Client: The target is a VOC domain-containing protein from Actinomycetes, and the binder is a nanobody.
Target sequence: MRIRQTIVVLDAPDLAAESAFWAGLLDGEVHAGGDWHYVSFDAGWQIGIQPAPDFVPPEWPGEGPRQQQQIHLDFYVDDLDEGRERVLALGGRLLQPAADPTVPDRFDVYADPAGHPFCLCVASGEAGATTEPPRRLSVGRRRGAALDGSAAAVP
Starting nanobody: QVQLQESGGGLVQAGGSLRLSCAASGSISSDSIMGWYRQAPGKEREFVATILGSGKTYYADSVKGRFTISRDNAKNTVYLQMNSLKPEDTAVYYCAVIDFPGRGSYDYSEYWGQGTQVTVSS

In silico complex, binder last:
Amino acid sequence: MRIRQTIVVLDAPDLAAESAFWAGLLDGEVHAGGDWHYVSFDAGWQIGIQPAPDFVPPEWPGEGPRQQQQIHLDFYVDDLDEGRERVLALGGRLLQPAADPTVPDRFDVYADPAGHPFCLCVASGEAGATTEPPRRLSVGRRRGAALDGSAAAVP
Amino acid sequence: QVQLQESGGGLVQAGGSLRLSCAASGSISSDSIMGWYRQAPGKEREFVATILGSGKTYYADSVKGRFTISRDNAKNTVYLQMNSLKPEDTAVYYCAVIDFPGRGSYDYSEYWGQGTQVTVSS
């Protein structure tokens, strides 16, 4: 078997919001001429956005009977601060910050506009291996604040 | 703390142009994200355009080539130049600012304006 194309397909209720997000985040090109949107990348793979008007977004972190995340994407980047800025500029939201800034392998968890969780990561031995002095998030804020999966930035 | 004041909305015929302005009062960082969202009646608020402190811009696909976002950091003001307007562009347009306390911080503040009506008649 020879794979000629790889497309990661995401369900979303709002195709334009979803495709604009992924194209802006990953420097891709939107193709919106049909019933689906596609985002193409210079590396040759694509993200497909399938219309899903009855889409129920995953709850993350989540336990119990609600919709679970089943698949997610990880992106290894050079700069988590730049990644955060770009995600937020494009209408994504932060779900969970990196737990310990001194750990060389760090990741942030975000949601895209449809609510699909994904990670931005920095590997050990990369430029992101330098740690700042710890800036603790308030433990009370993380346990009882907007970070418990309700940190959506929409008014 | 930060208050956002939109201006430049109104009624315009299809094919026309408008320029929206939003001035931020108070202190925002040079790394702030400034942008525009819109909400048509009975619909959710949707992304239109954002501009980073670096000047990098992002647009919704539906407005690319017709709308231009810009900022004046000296005035803490973001602009949206809206050309070739269509009836589908009819909405309340909201100014937004995402302000960061600094690099390595995960705390940020999000500020929204009250909105300005844009109506595009056919």
């Amino acid at each position: 078997m020879r794979i000629r194309q790889t497309i990661v397909v995401l369900d979303a209720p709002d195709l334009a919001a979803e495709s604009a997000f992924w194209a802006g985040l990953l420097d891709g090109e939107v193709h919106a001429g049909g019933d689906w949107h596609y985002v193409s990348f210079d590396a040759g793979w694509q993200i497909g956005i399938q219309p899903a008007p009855d889409f129920v977004p995953p709850e993350w972190p989540g336990e119990g009977p609600r919709q679970q995340q089943q698949i997610h994407l990880d992106f290894y980047v050079d700069d988590l601060d730049e990644g955060r800025e770009r995600v937020l500029a494009l209408g994504g939201r932060l779900l969970q910050p990196a737990a310990d800034p001194t750990v060389p392998d760090r990741f942030d968890v975000y949601a895209d506009p449809a609510g699909h969780p994904f990670c931005l990561c920095v590997a050990s031995g990369e430029a992101g291996a330098t740690t700042e002095p710890p800036r603790r998030l308030s433990v009370g804020r993380r346990r009882g604040a907007a970070l418990d999966g309700s940190a959506a930035a929409v008014p | 703390q930060v208050q956002l004041q939109e201006s430049g909305g109104g009624l315009v015929q299809a094919g026309g142009s408008l320029r929206l302005s939003c001035a931020a009062s108070g202190s925002i960082s040079s790394d702030s994200i400034m942008g525009w969202y819109r909400q048509a009646p009975g619909k959710e608020r949707e992304f239109v355009a954002t501009i980073l402190g670096s000047g990098k811009t992002y647009y919704a696909d539906s407005v690319k080539g017709r709308f231009t976002i810009s900022r004046d950091n000296a005035k803490n003001t973001v602009y949206l130049q809206m050309n070739s307007l269509k009836p589908e562009d009819t909405a309340v347009y909201y100014c937004a600012v995402i302000d960061f306390p600094g690099r390595g911080s995960y705390d940020y503040s999000e500020y929204w304006g009250q909105g300005t009506q844009v109506t595009v008649s056919s």

Consultant: Every structure and every binding verdict discussed here is computed from modelled interfaces; none comes from a laboratory measurement.

Client: The first step is D99V, in the binder's CDR3. What does it do?

Consultant: Predicted binding is greatly reduced, so the starting design remains the current lead. Binder Asp99, counting sequentially along the chain, has no steady contact with the target. With Val99 the model settles on no reliable placement. The contacts don't explain the loss; swapping a charged side chain for a greasy one may disturb the loop itself.

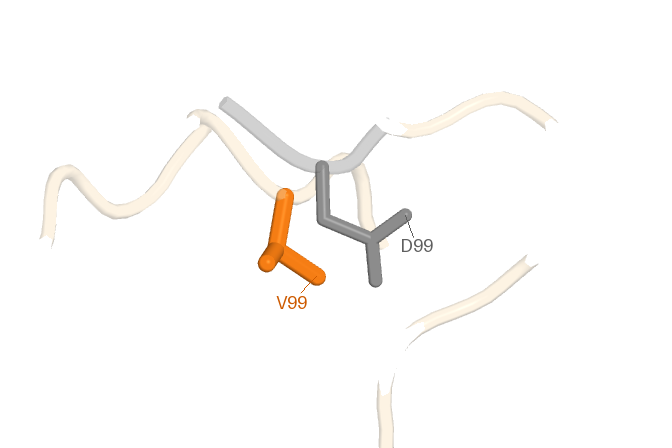
D99V in close-up, with the old side chain in gray and the new one in orange; no target residue is close enough to be drawn in blue. Here and below, any dashes link polar atoms that lie close in one sampled model; only those that persist from model to model count as bonds in the text.

Client: Next is I98N + F100Y, both in CDR3. How does the pair fare?

Consultant: It ranks better than the current lead and replaces it. Binder Asn98 still packs against target Leu88, as Ile98 did. Phe100 lay against target Arg84 and Leu88; Tyr100 hydrogen-bonds to target Asp81 and packs on Asp81 and Arg84. The likely gain is the tyrosine hydroxyl, which phenylalanine lacks. But the whole pose shifts, with some contacts gained and others lost, so the credit can't be divided between the two mutations.

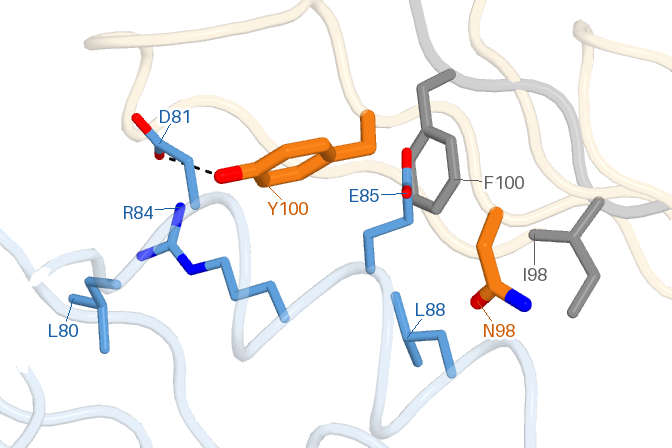
I98N + F100Y beside target residues Leu80, Asp81, Arg84, Glu85 and Leu88.

Client: From that lead, what about N98G + G104I, again in CDR3?

Consultant: The predicted effect is strongly negative, and the lead stands. Before the change, binder Asn98 packs on target Leu88, and the backbone of Gly104 hydrogen-bonds to target Asp81. Afterwards no dependable pose emerges. Glycine has no side chain to cover Leu88, which may contribute, but the bulkier Ile104 could equally be at fault.

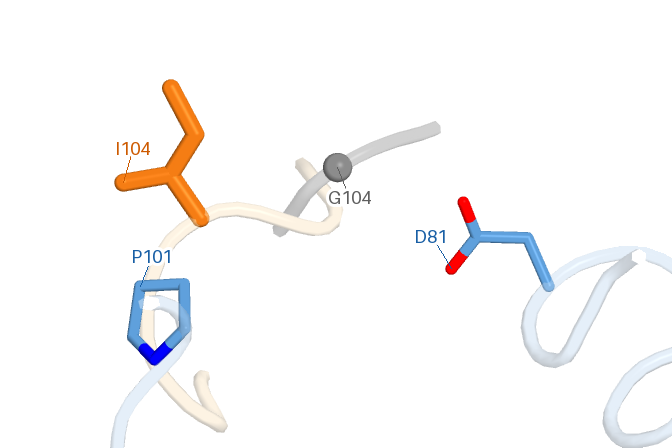
G104I laid onto the earlier design's pose, near target residues Asp81 and Pro101.

Client: And the triple Y100F + Y106F + D107Y, all in CDR3?

Consultant: This ranks far worse and is dropped. In the current lead, binder Tyr100 bonds to target Asp81, Tyr106 rests on target Pro101, and Asp107 has no steady contact. The triple mutant has no trustworthy placement. Two hydroxyls disappear, which may hurt, yet the starting design tolerated Phe100, so that change alone is a doubtful explanation.

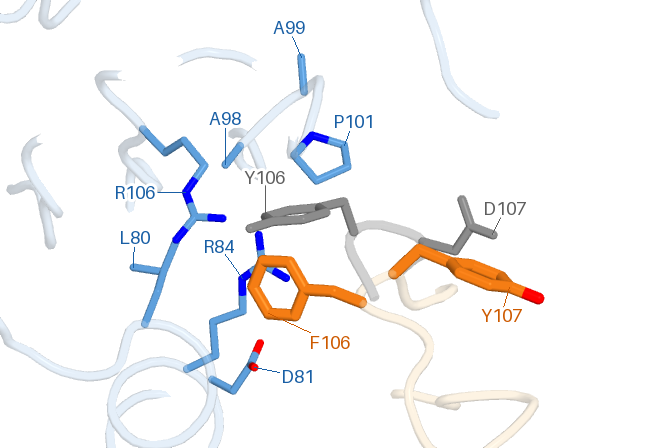
Y106F and D107Y laid onto the earlier design's pose, with target residues including Asp81, Arg84 and Pro101.

Client: Now L52I + Y58F in CDR2, together with N98I in CDR3. The last restores the original residue. What is the outcome?

Consultant: Predicted binding is improved, and the triple becomes the current lead. Binder Ile52 packs on target Glu85 just as Leu52 did, and Ile98 covers target Leu88 as Asn98 did. Phe58 keeps its packing on target Ala89 and Leu90 and adds Gly24. Losing a hydroxyl plausibly suits this largely nonpolar spot. The pose shifts too: binder Tyr106 leaves target Pro101 and packs on Arg84. No single mutation can claim the gain.

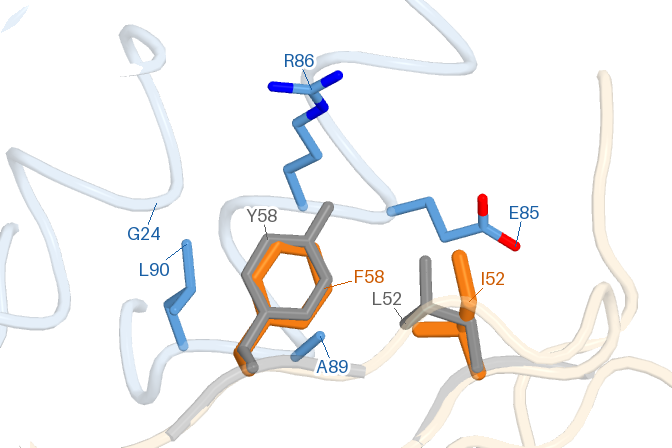
L52I and Y58F, with the old binder laid onto the new pose, near target residues Gly24, Glu85, Arg86, Ala89 and Leu90.

Client: Does F58M + Y100R, one mutation in CDR2 and one in CDR3, change the ranking?

Consultant: Yes, steeply downward: predicted affinity is far lower, and the lead is kept. Binder Phe58 packs on target Gly24, Ala89 and Leu90. Tyr100 now hydrogen-bonds to target Arg84 and packs on Arg84, Glu85 and Leu88. The double mutant yields no reliable pose. Arg100 would bring positive charge close to the target's own Arg84, a probable problem, though Met58 may share the blame.

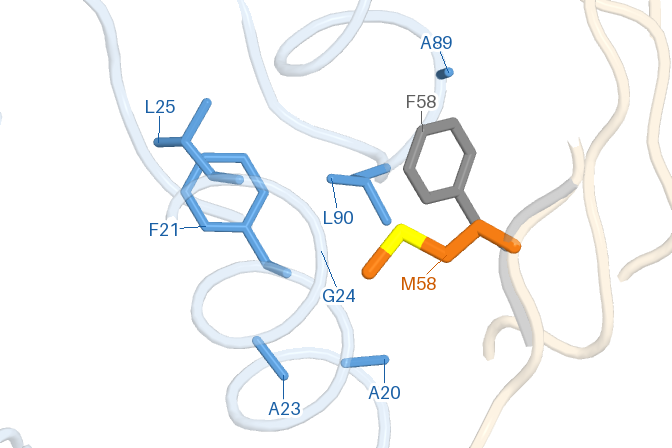
F58M laid onto the earlier design's pose, among target residues including Gly24, Ala89 and Leu90.

Client: What if CDR3 takes Y100M + R103S instead?

Consultant: Predicted binding is reduced, though less drastically, and the lead stays. Met100 still packs on target Arg84 and Leu88 but loses the hydrogen bond to Arg84 and the contact with Glu85. Binder Arg103 forms salt bridges with target Asp79 and Asp81; Ser103 manages only a hydrogen bond to Asp81. Lost charge pairing is a reasonable suspect, but the two changes aren't separated here.

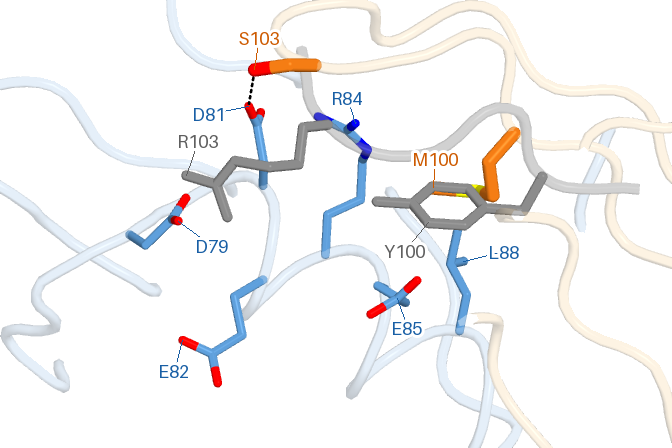
Y100M + R103S beside target residues Asp79, Asp81, Glu82, Arg84, Glu85 and Leu88.

Client: R103P changes that CDR3 position alone. How does it rank?

Consultant: It ranks worse than the current lead, which is retained. Pro103 still packs on target Asp81, but the salt bridges to Asp79 and Asp81 are gone. Binder Phe58 also loses its contact with target Gly24. Since this is a single mutation, the drop belongs to position 103, probably because proline carries no charge to answer the two aspartates.

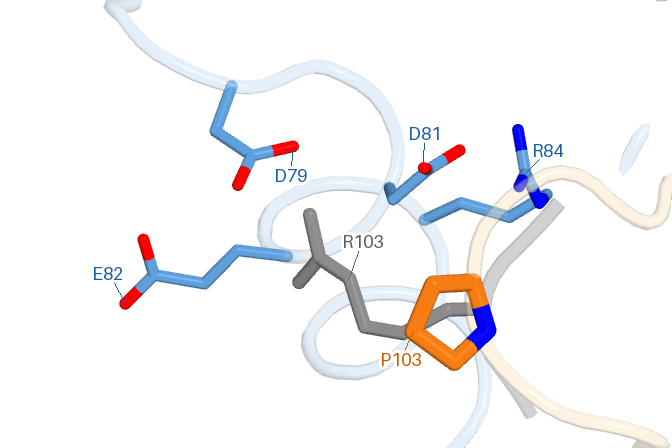
R103P near target residues Asp79, Asp81, Glu82 and Arg84.

Client: S105V is also a single CDR3 mutation. What happens there?

Consultant: Predicted affinity is much lower, and the lead doesn't change. The backbone of residue 105 hydrogen-bonds to target Arg84 with either side chain. The one recorded loss is distant, between binder Phe58 and target Gly24. That seems too little to account for so large a drop, so the cause stays open.

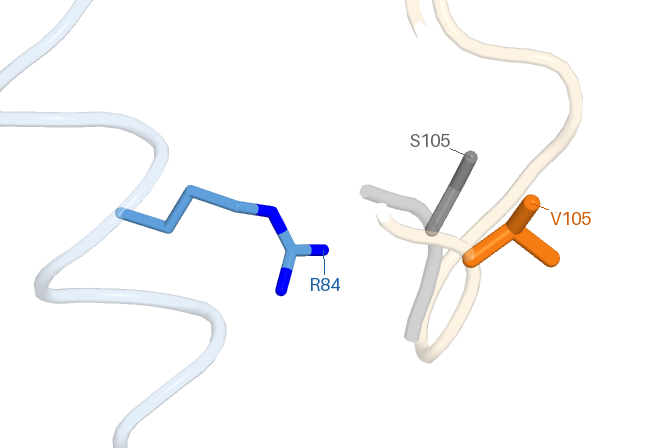
S105V beside target residue Arg84.

Client: Consider R103K + S105E + Y106R, all in CDR3.

Consultant: The triple ranks far worse and isn't adopted. In the lead, binder Arg103 pairs with target Asp79 and Asp81, and Ser105 bonds to Arg84 through its backbone. Tyr106 packs on target Arg84, Leu94, Pro97 and Asp108, and hydrogen-bonds to Asp108. No confident arrangement survives. Arg106 gives up the aromatic ring and adds positive charge near Arg84, a likely handicap, but three changes at once hide the culprit.

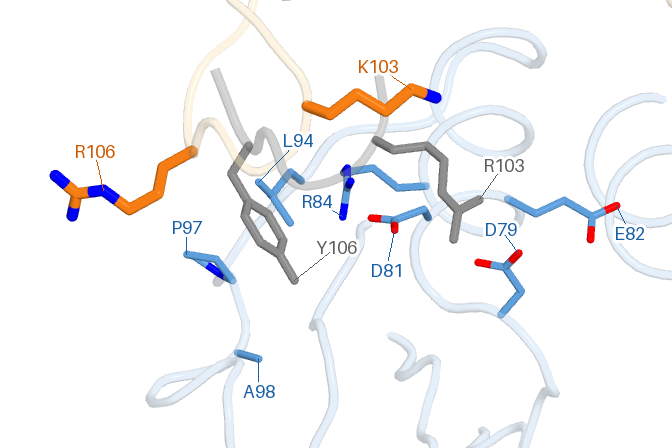
R103K and Y106R laid onto the earlier design's pose, with target residues including Asp79, Asp81, Arg84 and Leu94.

Client: Would S105A + Y106H, a milder pair at the same CDR3 stretch, do any better?

Consultant: No, the predicted effect is again strongly negative, and the lead holds. The same Ser105 backbone bond and broad Tyr106 contacts are at stake, and the model finds no firm pose to show what remains. Histidine's ring is smaller and more polar than tyrosine's, so it may cover target Leu94 and Pro97 less well. Ala105 can't be ruled out as a cause.

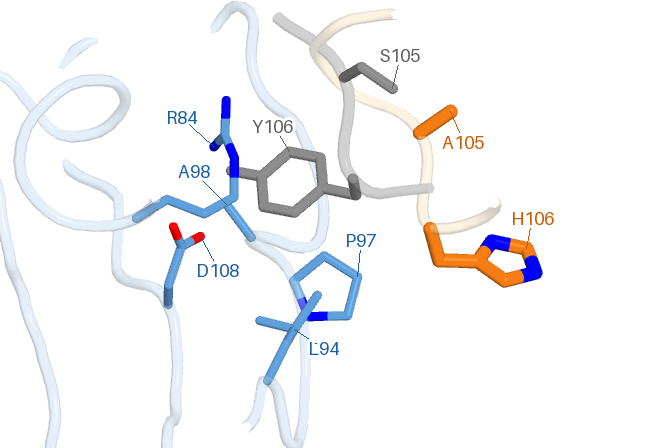
S105A + Y106H laid onto the earlier design's pose, near target residues Arg84, Leu94, Pro97, Ala98 and Asp108.

Client: What about I52N in CDR2 with Y100G in CDR3?

Consultant: Predicted binding falls sharply, so both mutations are discarded. Binder Ile52 packs on target Glu85, while Tyr100 bonds to Arg84 and packs on Arg84, Glu85 and Leu88. The variant has no settled pose. Gly100 removes the entire aromatic side chain, which probably matters, though Asn52 came with it.

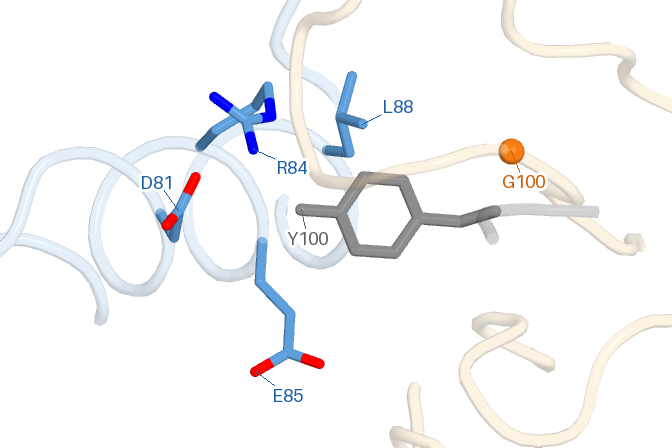
Y100G laid onto the earlier design's pose, near target residues Asp81, Arg84, Glu85 and Leu88.

Client: Y108W swaps one aromatic residue for another in CDR3. Where does it land?

Consultant: It ranks better and becomes the current lead. Binder Tyr108 packs only on target Leu88; Trp108 reaches Arg84, Leu88 and Leu94. The larger aromatic surface is the likely reason, and as a single mutation it earns the predicted gain by itself.

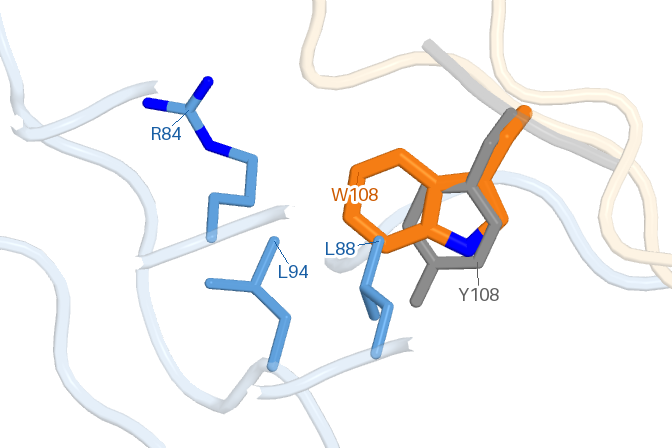
Y108W, with the old binder laid onto the new pose, beside target residues Arg84, Leu88 and Leu94.

Client: On that lead, how does Y100R + S105K + D107Y in CDR3 perform?

Consultant: Far worse, by prediction, and the lead is unchanged. Binder Tyr100 bonds to target Arg84, Ser105 makes only slight contact with it, and Asp107 has no steady partner. The triple mutant's placement is unreliable. Two new positive charges near Arg84 probably repel it, but Tyr107 may also contribute.

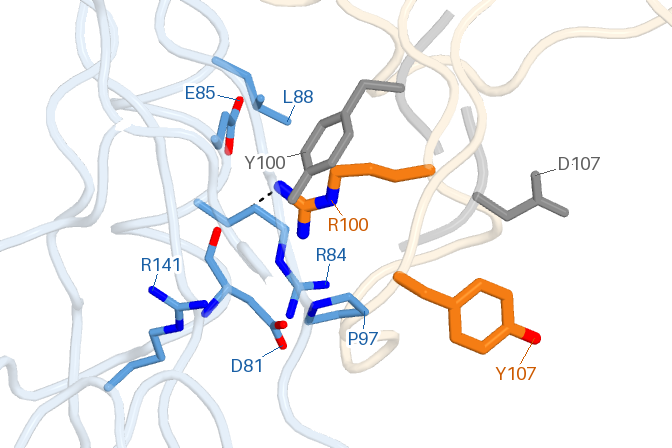
Y100R and D107Y near target residues including Asp81, Arg84, Glu85 and Leu88.

Client: And R103N + W108K, also in CDR3?

Consultant: This pair ranks far worse, and the lead is kept. It puts at risk binder Arg103's salt bridges to target Asp79 and Asp81 and Trp108's packing on Arg84, Leu88 and Leu94. No convincing pose results. Lys108 swaps a broad aromatic surface for a positive charge near Arg84, a plausible cause alongside the loss of Arg103.

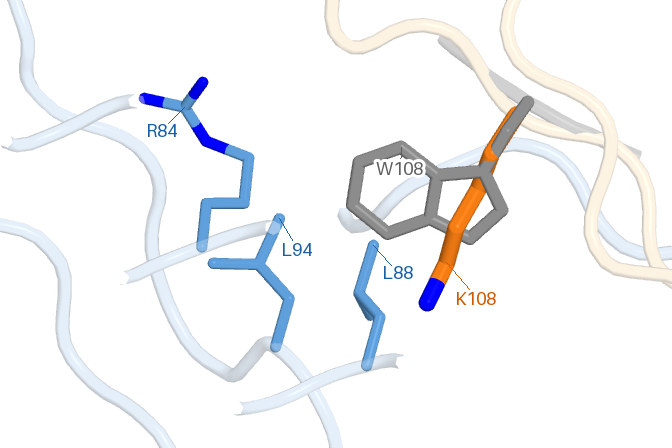
W108K laid onto the earlier design's pose, near target residues Arg84, Leu88 and Leu94.

Client: Which design finishes as the overall best?

Consultant: The one carrying L52I + Y58F + F100Y + Y108W, with Ile98 back as it began. It ranks far better than the starting design, though its modelled interface earns only moderate confidence.
Final nanobody: QVQLQESGGGLVQAGGSLRLSCAASGSISSDSIMGWYRQAPGKEREFVATIIGSGKTFYADSVKGRFTISRDNAKNTVYLQMNSLKPEDTAVYYCAVIDYPGRGSYDWSEYWGQGTQVTVSS

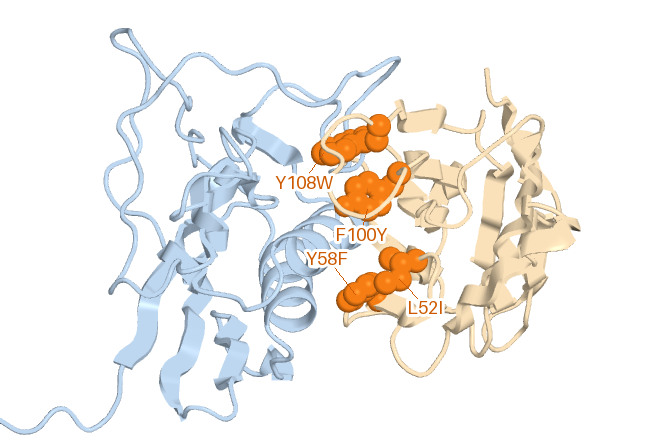
The whole final complex, with the target in pale blue, the binder in pale orange and the side chains that differ from the start as orange spheres.

Client: So what does this target want from a binder?

Consultant: The predictions favor a CDR3 that combines aromatic packing with one well-placed positive charge. Position 108 gives the clearest gain: tryptophan spreads over target Arg84, Leu88 and Leu94. Position 103 should stay arginine, facing target Asp79 and Asp81; proline alone costs binding, serine and asparagine fall in losing combinations, and lysine is never tested by itself.

Tyrosine looks best at 100 and 106, where it both packs and hydrogen-bonds, though every replacement there came with other changes. Keep Ser105 and Asp99: valine alone is very costly at either, for reasons the contacts don't reveal. Gly104 and Asp107 are also safer left alone, on less certain evidence.

In CDR2, Phe58 suits the patch around target Gly24, Ala89 and Leu90, and Ile52 packs on Glu85 as leucine did. Ile98 covers Leu88, and asparagine can too. Above all, avoid adding positive charge beside target Arg84: every combination that did so ranks far worse, even if its partners may share the blame.